# Substitutions in a minibinder against a Nosocomiicoccus DUF1659 protein

The starting design is a 91-residue minibinder that lays two helices against its target, a DUF1659 domain-containing protein from Nosocomiicoccus.

Target sequence: MIKSVAAKFVYEEEDMSGKAVLKTRTLNRLSVHTGNDALLRLSEAYGNLKGEKYVNVFKVITEEVN

Starting design: MSKKERKEARELFETIIKLLKALAELVEPYKEPARPVIREILTEIVRVIRRMGFTGLIPPVLKVIFNDPNLRPFADVFKEVAKEVMAEPNN

The two are predicted to dock like this:
Amino acid sequence: MIKSVAAKFVYEEEDMSGKAVLKTRTLNRLSVHTGNDALLRLSEAYGNLKGEKYVNVFKVITEEVN
Amino acid sequence: MSKKERKEARELFETIIKLLKALAELVEPYKEPARPVIREILTEIVRVIRRMGFTGLIPPVLKVIFNDPNLRPFADVFKEVAKEVMAEPNN
């Protein structure tokens, strides 16, 4: 049984010396029925809002196997 | 408001609407666990609006939230975060 769904968005940022560093944003407690297409649309709009280009989008599913 | 500023405000509003439409598909409005993620995204929306100086977008954004059945239960959250963000110190 799926207990929770979260999303992780990965983006690159340059530090002060111009070196690329990976950062993540996490949105917890999404619907257990979260679809991939809707999640990708969310990631694009949220990235545009924040000025971040998301290079990876992960759906993280926690499932109870008992 | 300049021609450039009107374009920027329109582009911001369109981005916010796309974000809200996608969010409405991903949350279950009758479950309390969704409230923290809704609050996080709505707070960021208001912070960007304030930072860009387009606070006149707050009422039409609230209207969009209120008119979407999946987001309407969170209209109170938007009102609350708007009040809180607008009261934040600059910087």

On the binder's first helix, Thr15, Leu19, Ala22, Glu25 and Leu26 follow the target's helical surface from Leu49 back to Ala38, and Glu28 in the next loop hydrogen-bonds to target Ser31. On the binder's second helix, Pro33, Val37, Ile41, Glu44 and Val48 cover the target's Arg29, Leu27, Tyr46, Leu49 and Lys50.

All structures and binding outcomes here are computed, not measured. Each step modifies the incumbent, meaning the best design so far, and is compared with it.

## Step 1: Glu44Asp

Binder Glu44, on the second helix, lies against target Tyr46, Leu49 and Lys50 and forms a salt bridge with the lysine. Against the starting design, the Glu44Asp variant wins on predicted affinity and becomes the incumbent.

Aspartate gives up the contact with target Leu49, keeps the salt bridge and adds a hydrogen bond to target Tyr46. The shorter side chain probably holds its carboxylate where both polar partners can reach it.

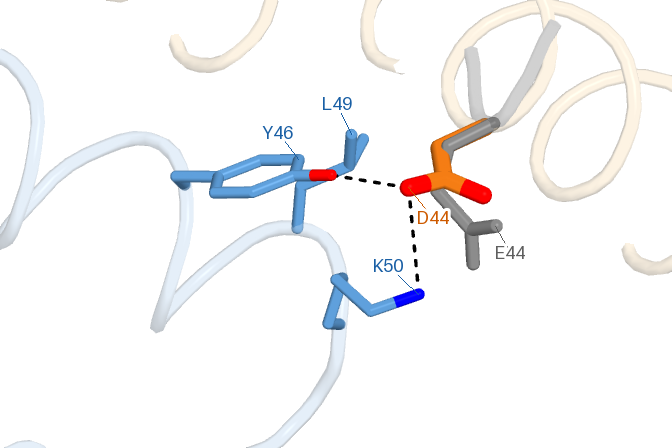
Glu44Asp with target Tyr46, Leu49 and Lys50, showing the old side chain in gray, the new one in orange and target residues in blue. Dashes in these pictures mark polar contacts in a single prediction; only those that persist from model to model count as bonds in the text.

## Step 2: Glu40Gln

Binder Glu40, on the second helix, only grazes target Thr26, Leu27 and Tyr46. With Glu40Gln, computed affinity is roughly maintained, and the incumbent stays.

The new amide hydrogen-bonds to the backbone of target Thr26. At the rim of an interface, such a bond may do little more than replace one made with water.

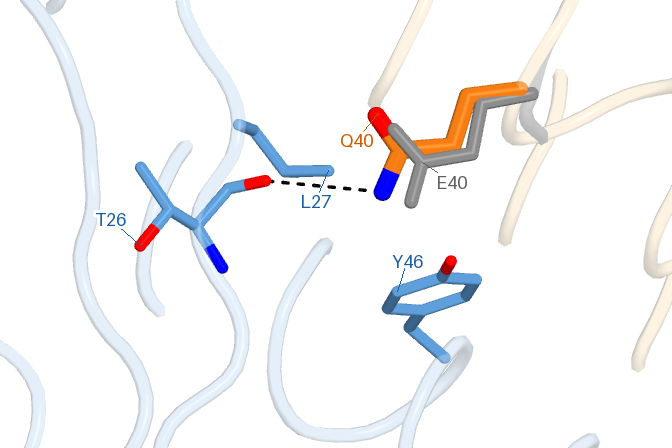
Glu40Gln beside target Thr26, Leu27 and Tyr46.

## Step 3: Leu19Tyr and Val37Met

Binder Leu19, on the first helix, nestles among target Leu42, Ala45 and Tyr46, while Val37 on the second meets target Leu27 and Leu30. Carrying both substitutions, the binder is predicted to be greatly impaired, and the pair is dropped.

The variant has no reliable placement on the target. Tyrosine may be too large for the leucine's site, but this step alone cannot separate the two changes.

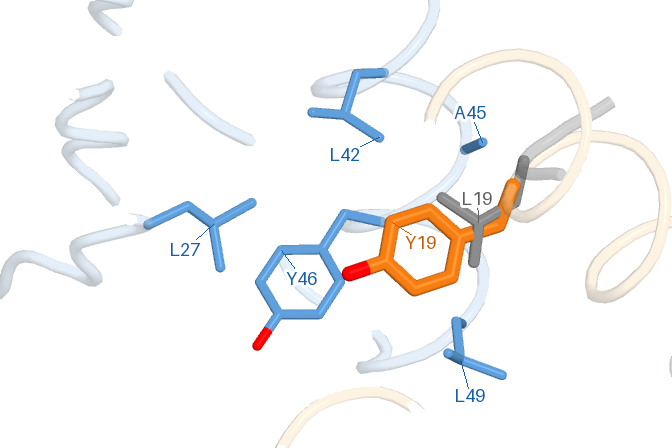
Leu19Tyr among target Leu27, Leu42, Ala45, Tyr46 and Leu49.

## Step 4: Ile45Trp and Val48Ile

On the binder's second helix, Ile45 brushes target Leu49 and Val48 rests against it. As modelled, the double variant is likely to bind far more loosely than the incumbent, and it is set aside.

Both new side chains contact target Leu49, but binder Thr15, Leu19 and Pro33 part from target Asn48, Leu42 and Arg29, respectively. Added bulk at one end may shift the whole binder.

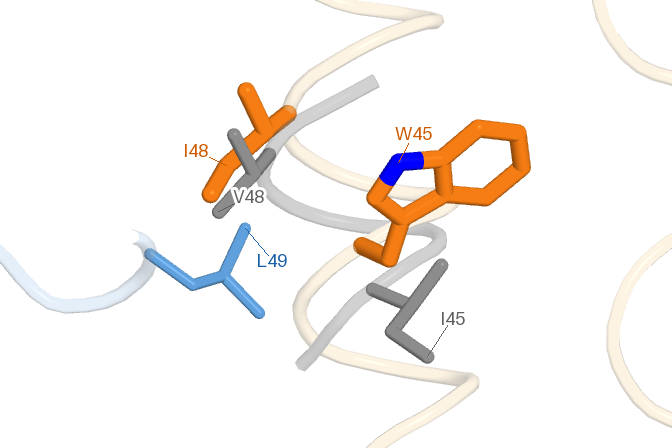
Ile45Trp and Val48Ile around target Leu49.

## Step 5: Ile45Asn

Binder Ile45, with its marginal contact to target Leu49, now changes alone. The Ile45Asn variant loses to the incumbent on predicted affinity and is not kept.

Asparagine touches that leucine just as lightly, so the contacts do not explain the loss. Isoleucine may support the binder's own structure, which polar asparagine, a poor helix former, would do less well.

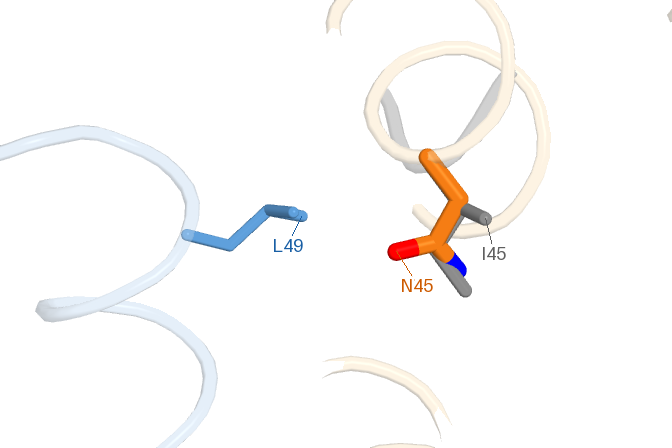
Ile45Asn next to target Leu49.

## Step 6: Ile45Asp and Val48Leu

Binder Ile45 and Val48 both face target Leu49, the valine more closely. With aspartate and leucine in their places, expected affinity falls sharply, and the incumbent stands.

No dependable bound arrangement emerges. A charge in this hydrophobic neighbourhood could be costly, although the larger leucine may contribute too.

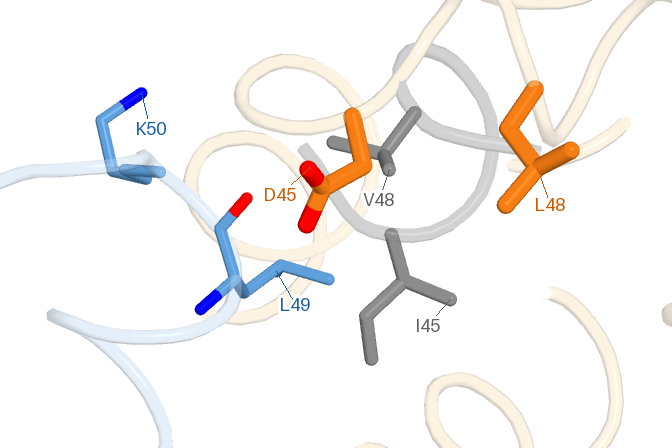
Ile45Asp and Val48Leu laid onto the earlier design's pose, with target Leu49 and Lys50.

## Step 7: Leu12Tyr and Pro33Glu

Binder Leu12, on the first helix, just reaches target Leu49, and Pro33, early in the second, leans on target Arg29. Carrying Leu12Tyr and Pro33Glu, the binder improves in predicted binding, and both pass into the new incumbent.

Each new residue touches the same partner only lightly. Binder Thr15 gains contact with target Ala45, while binder Asp44 loses its packing against target Lys50 but keeps the salt bridge. Glutamate may benefit from the nearby arginine's charge, but the contacts give no clear explanation, and neither substitution can be credited alone.

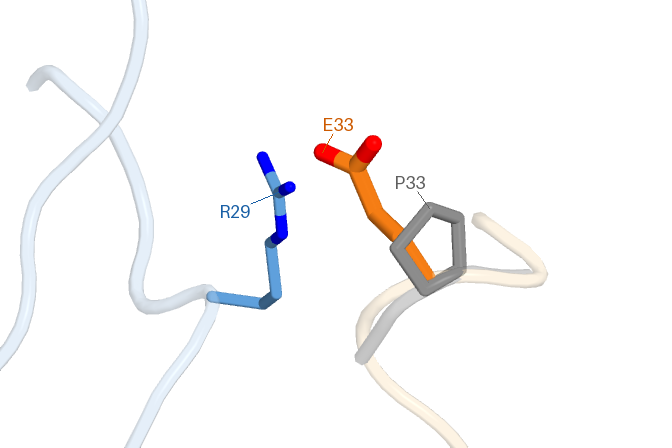
Pro33Glu beside target Arg29.

## Step 8: Asp44Trp

Binder Asp44 hydrogen-bonds to target Tyr46 and pairs with the charge of target Lys50. The Asp44Trp variant is expected to bind much more loosely than the incumbent, so aspartate stays.

Tryptophan lies across target Tyr46, Leu49 and Lys50 without either polar interaction. Target Leu49 gains binder Ile16 as a neighbour and loses binder Val48. Extra hydrophobic surface apparently cannot replace a well-placed carboxylate.

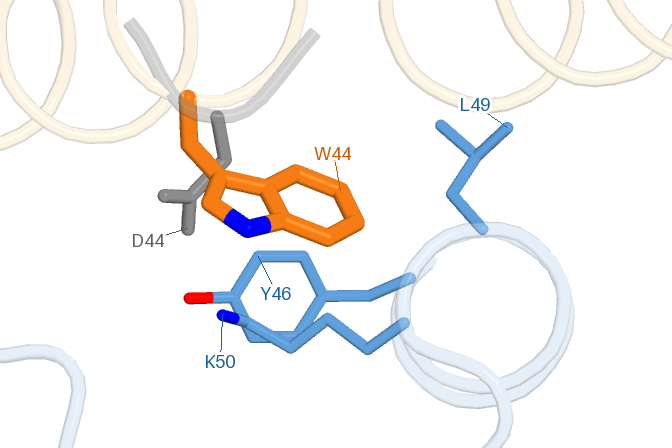
Asp44Trp with target Tyr46, Leu49 and Lys50.

## Step 9: Leu26Lys

Binder Leu26, late in the first helix, makes a backbone-to-backbone hydrogen bond with target Ser31 and sits among target Thr34, Ala38, Leu39 and Leu42. Against the incumbent, Leu26Lys loses heavily on computed affinity and is discarded.

The variant cannot be placed with confidence. A plausible cause is that lysine would have to shed water from its charge to enter this largely nonpolar pocket.

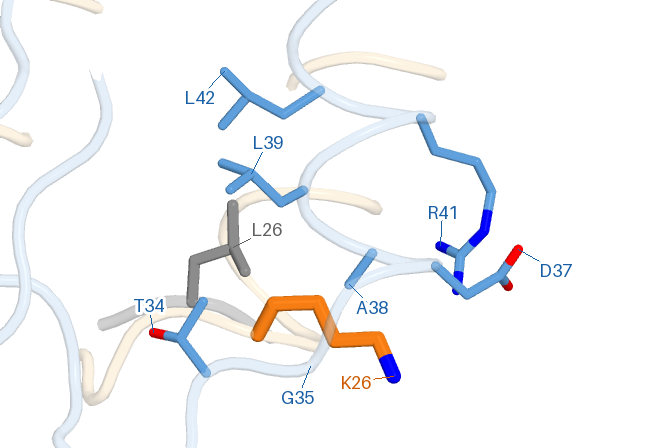
Leu26Lys laid onto the earlier design's pose, near target Thr34, Ala38, Leu39 and Leu42.

## Step 10: Lys18His and Leu26Lys

Binder Lys18, on the first helix, skims target Ala45, and binder Leu26 fills the pocket by target Ala38 and Leu42. With both replaced, predicted affinity drops steeply, and neither change is kept.

The bound position is again uncertain. Leu26Lys suffices for a large loss by itself, and histidine evidently does not rescue it.

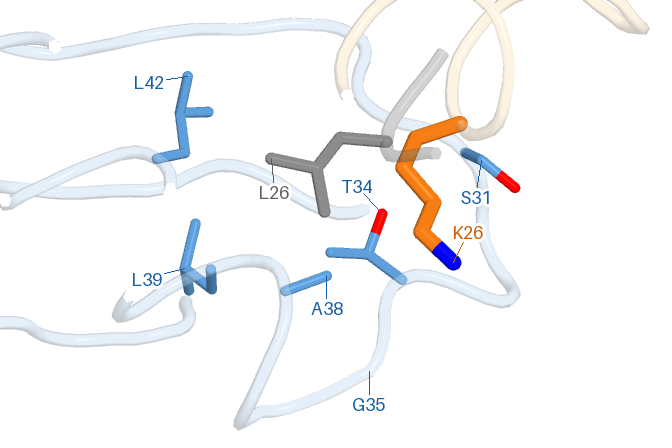
Leu26Lys with target Ser31, Thr34, Ala38, Leu39 and Leu42.

## Step 11: Val37Met

Binder Val37 rests on target Leu27 and Leu30. Carrying Val37Met alone, the binder is essentially unchanged in modelled binding, and the incumbent keeps valine.

Methionine contacts the same leucines. Binder Glu33 gains a salt bridge to target Arg29, and binder Asp44 regains packing against target Lys50, with no net benefit. This tolerance points to Leu19Tyr as the likelier cause of the loss in step 3, although the incumbent has changed since.

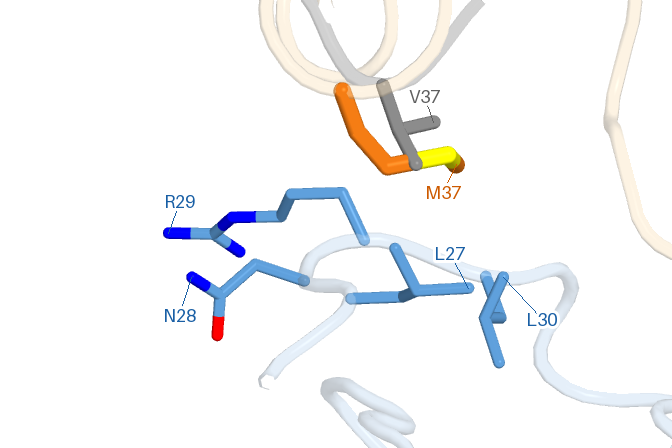
Val37Met beside target Leu27, Asn28, Arg29 and Leu30.

## Step 12: Leu19Pro

Binder Leu19 meets target Leu42, Ala45 and Tyr46 from within the first helix. The Leu19Pro variant is predicted to be a far looser binder than the incumbent and is rejected.

No trustworthy pose results. Proline lacks the backbone hydrogen that a helix needs, so it probably distorts the helix as well as removing a central hydrophobic contact.

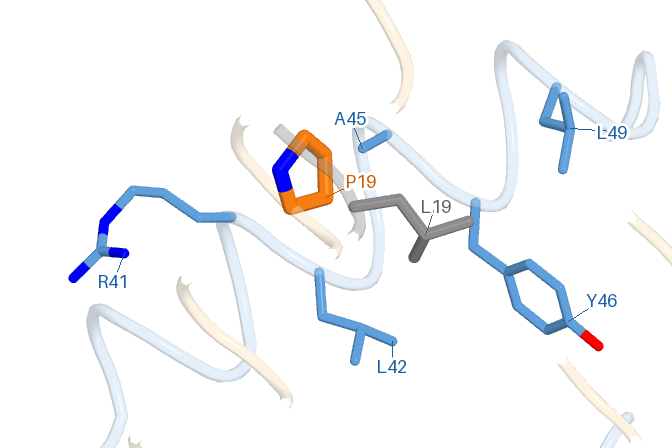
Leu19Pro laid onto the earlier design's pose, near target Leu42, Ala45 and Tyr46.

## Step 13: Glu40Phe and Ile45Leu

In this incumbent, binder Glu40 lightly touches target Thr26 and Leu27, and binder Ile45 sits against target Leu49. The double variant loses by a wide margin on predicted affinity and goes no further.

Phenylalanine settles on target Leu27 and the new leucine on target Leu49, while binder Leu23 separates from target Leu42. The helices may seat differently, but the contacts hardly account for so large a loss, and either substitution could be responsible.

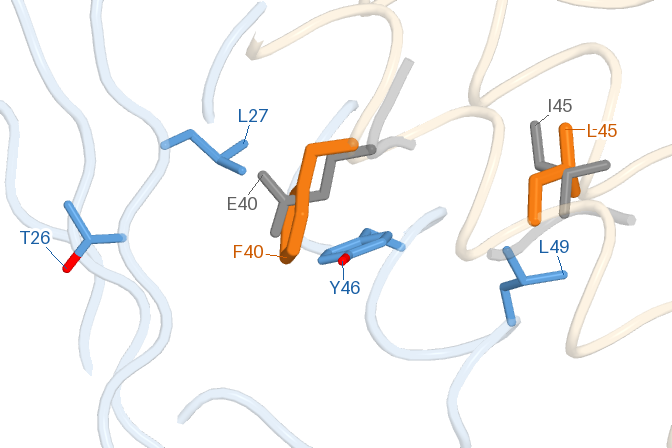
Glu40Phe and Ile45Leu with target Thr26, Leu27, Tyr46 and Leu49.

## Step 14: Leu26Phe and Ala34Gln

Binder Leu26 occupies its pocket and bonds to the backbone of target Ser31, while binder Ala34, on the second helix, grazes target Arg29. With both substitutions, computed affinity decreases greatly, and the incumbent remains.

Phenylalanine reaches target Leu30 but loses target Leu39 and the backbone bond. Glutamine only skirts the target loop from Arg29 to Ser31. Binder Thr15 and Leu23 also lose target Ala45 and Leu42, respectively. The ring may wedge the first helix away, though its effect is not isolated.

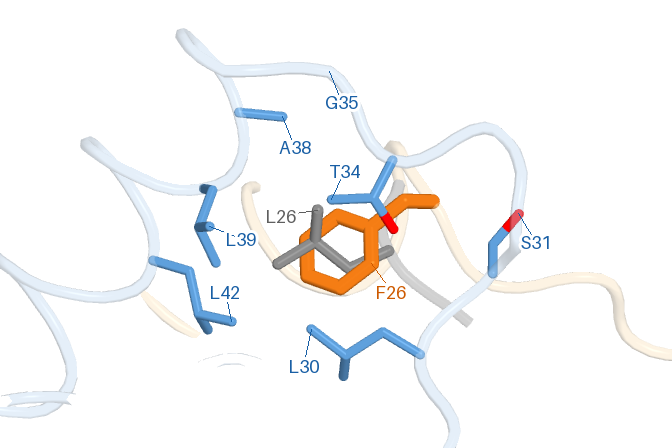
Leu26Phe among target Leu30, Ser31, Thr34, Ala38, Leu39 and Leu42.

## Step 15: Glu25Leu

Binder Glu25, on the first helix, touches target Ala38 and forms a salt bridge with target Arg41. Carrying Glu25Leu, the binder is about unchanged in expected binding, so glutamate is retained.

Leucine keeps the alanine contact without the salt bridge. That charge pair may be worth little, as is common for those exposed to water.

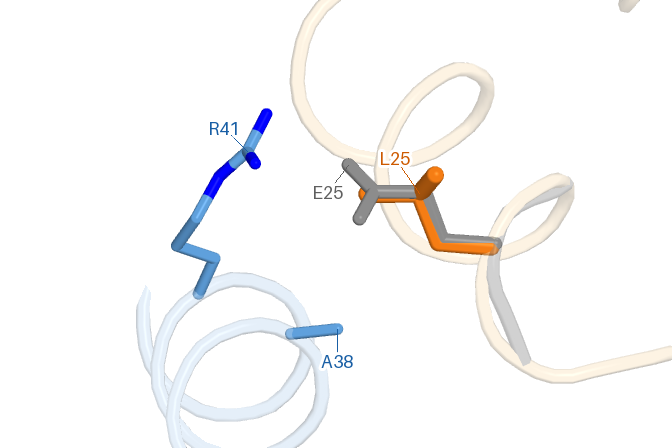
Glu25Leu beside target Ala38 and Arg41.

## Step 16: Glu28Arg and Val37Leu

Glu28, in the binder's loop, now only brushes target Ser31 and Val32, while binder Val37 lies on target Leu27 and Leu30. The double variant is modelled as binding much more weakly than the incumbent and is dropped.

Arginine finds no stable partner, and leucine keeps the valine's neighbours. Binder Leu19, Tyr30 and Pro36 gain contacts, but binder Thr15 leaves target Ala45 and binder Leu26 loses its backbone bond to target Ser31. Since position 37 accepts methionine, the loop change is the more suspect, though this is unproven.

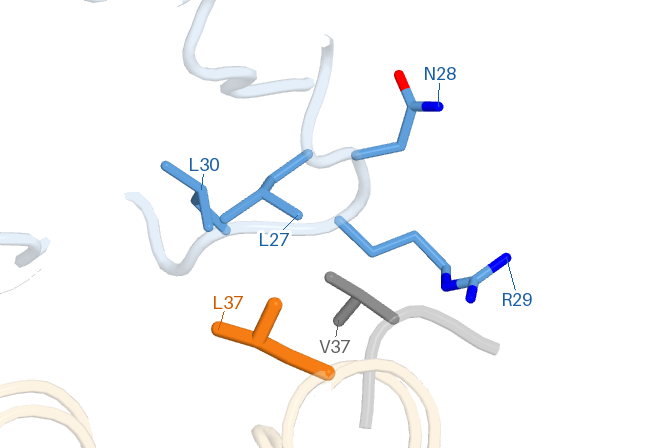
Val37Leu with target Leu27, Asn28, Arg29 and Leu30.

## Step 17: Leu26Val

Binder Leu26 contacts target Thr34, Ala38, Leu39 and Leu42, with its backbone bonded to target Ser31. Leu26Val wins on predicted affinity and becomes the incumbent.

Valine keeps that bond and adds another, from its backbone to target Thr34. It still touches target Thr34 and Ala38 but no longer reaches the leucines. Binder Leu19 gains target Leu49, and binder Leu23 loses target Leu42. A smaller nonpolar side chain seems to let the backbone settle against the target loop, outweighing the lost packing.

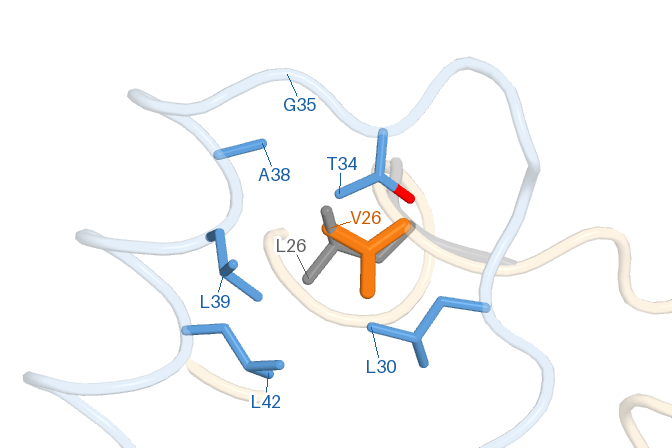
Leu26Val among target Leu30, Thr34, Ala38, Leu39 and Leu42.

## Step 18: Val48Ile

Binder Val48 rests against target Leu49. With Val48Ile, modelled affinity holds about level, and the incumbent is unchanged.

Isoleucine also reaches target Lys50, while target Leu49 gains binder Tyr12 and Ile16 and loses binder Leu19. Packing appears to be redistributed without being strengthened. Although the background differs, this suggests that Ile45Trp is the main liability in step 4.

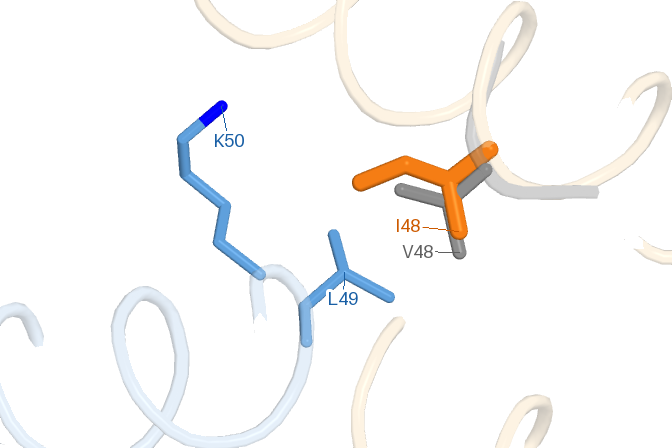
Val48Ile next to target Leu49 and Lys50.

## Step 19: Val26Tyr

Binder Val26 touches target Thr34 and Ala38, and its backbone bonds to target Ser31 and Thr34. Carrying Val26Tyr, the binder is severely impaired in predicted binding, so valine stays.

Tyrosine hydrogen-bonds to the same partners and contacts target Leu42, but the bonds made by the binder's backbone are gone. Binder Tyr30 engages target Ser31 and His33, while binder Leu19, Ala22 and Glu25 lose target Leu42, Arg41 and Ala38, respectively. The ring probably levers the first helix out of place.

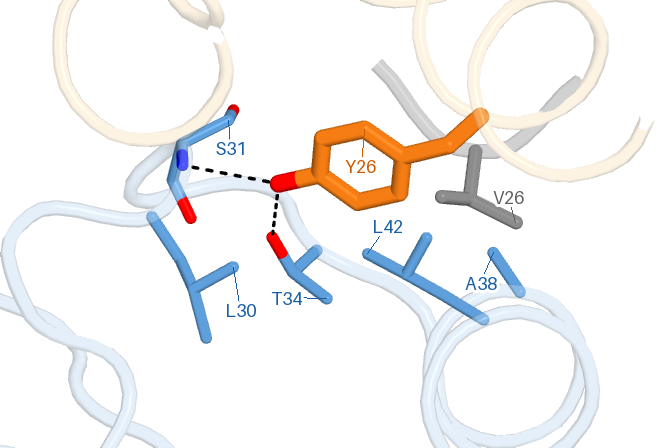
Val26Tyr, with the old binder laid onto the new pose, near target Leu30, Ser31, Thr34, Ala38 and Leu42.

## The design with Leu12Tyr, Leu26Val, Pro33Glu and Glu44Asp

The best design overall is the incumbent from step 17. It is predicted to bind far better than the starting design, and its interface is modelled with confidence.

Final design: MSKKERKEAREYFETIIKLLKALAEVVEPYKEEARPVIREILTDIVRVIRRMGFTGLIPPVLKVIFNDPNLRPFADVFKEVAKEVMAEPNN

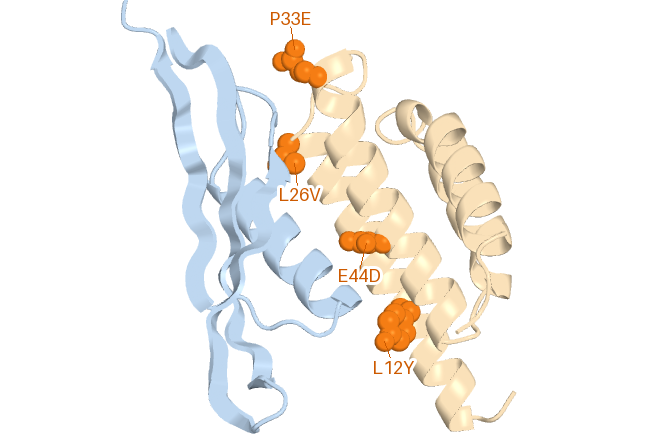
The final complex, with the target in pale blue, the binder in pale orange and the side chains that differ from the start as orange spheres.

## What this target wants from a binder

The predictions favor a hydrophobic face with closely fitted polar contacts at either end. Binder Thr15, Leu19 and Ala22 follow the target helix, with leucine preferred at position 19. Binder Val37, Ile41 and Val48 cover target Leu27, Leu30, Tyr46 and Leu49. At one end, binder position 26 does best with a small nonpolar residue whose backbone can bond to target Ser31 and Thr34. At the other, position 44 does best with aspartate, which engages both target Tyr46 and Lys50.

On the binder, Tyr12 and Glu33 are favored as a pair, while Glu25Leu, Val37Met, Glu40Gln and Val48Ile make little predicted difference. The predictions argue against lysine or an aromatic ring at position 26, proline and probably tyrosine at 19, and tryptophan at 44. They also favor keeping binder Ile45, since every variant that replaces it fares worse despite its modest contact with the target.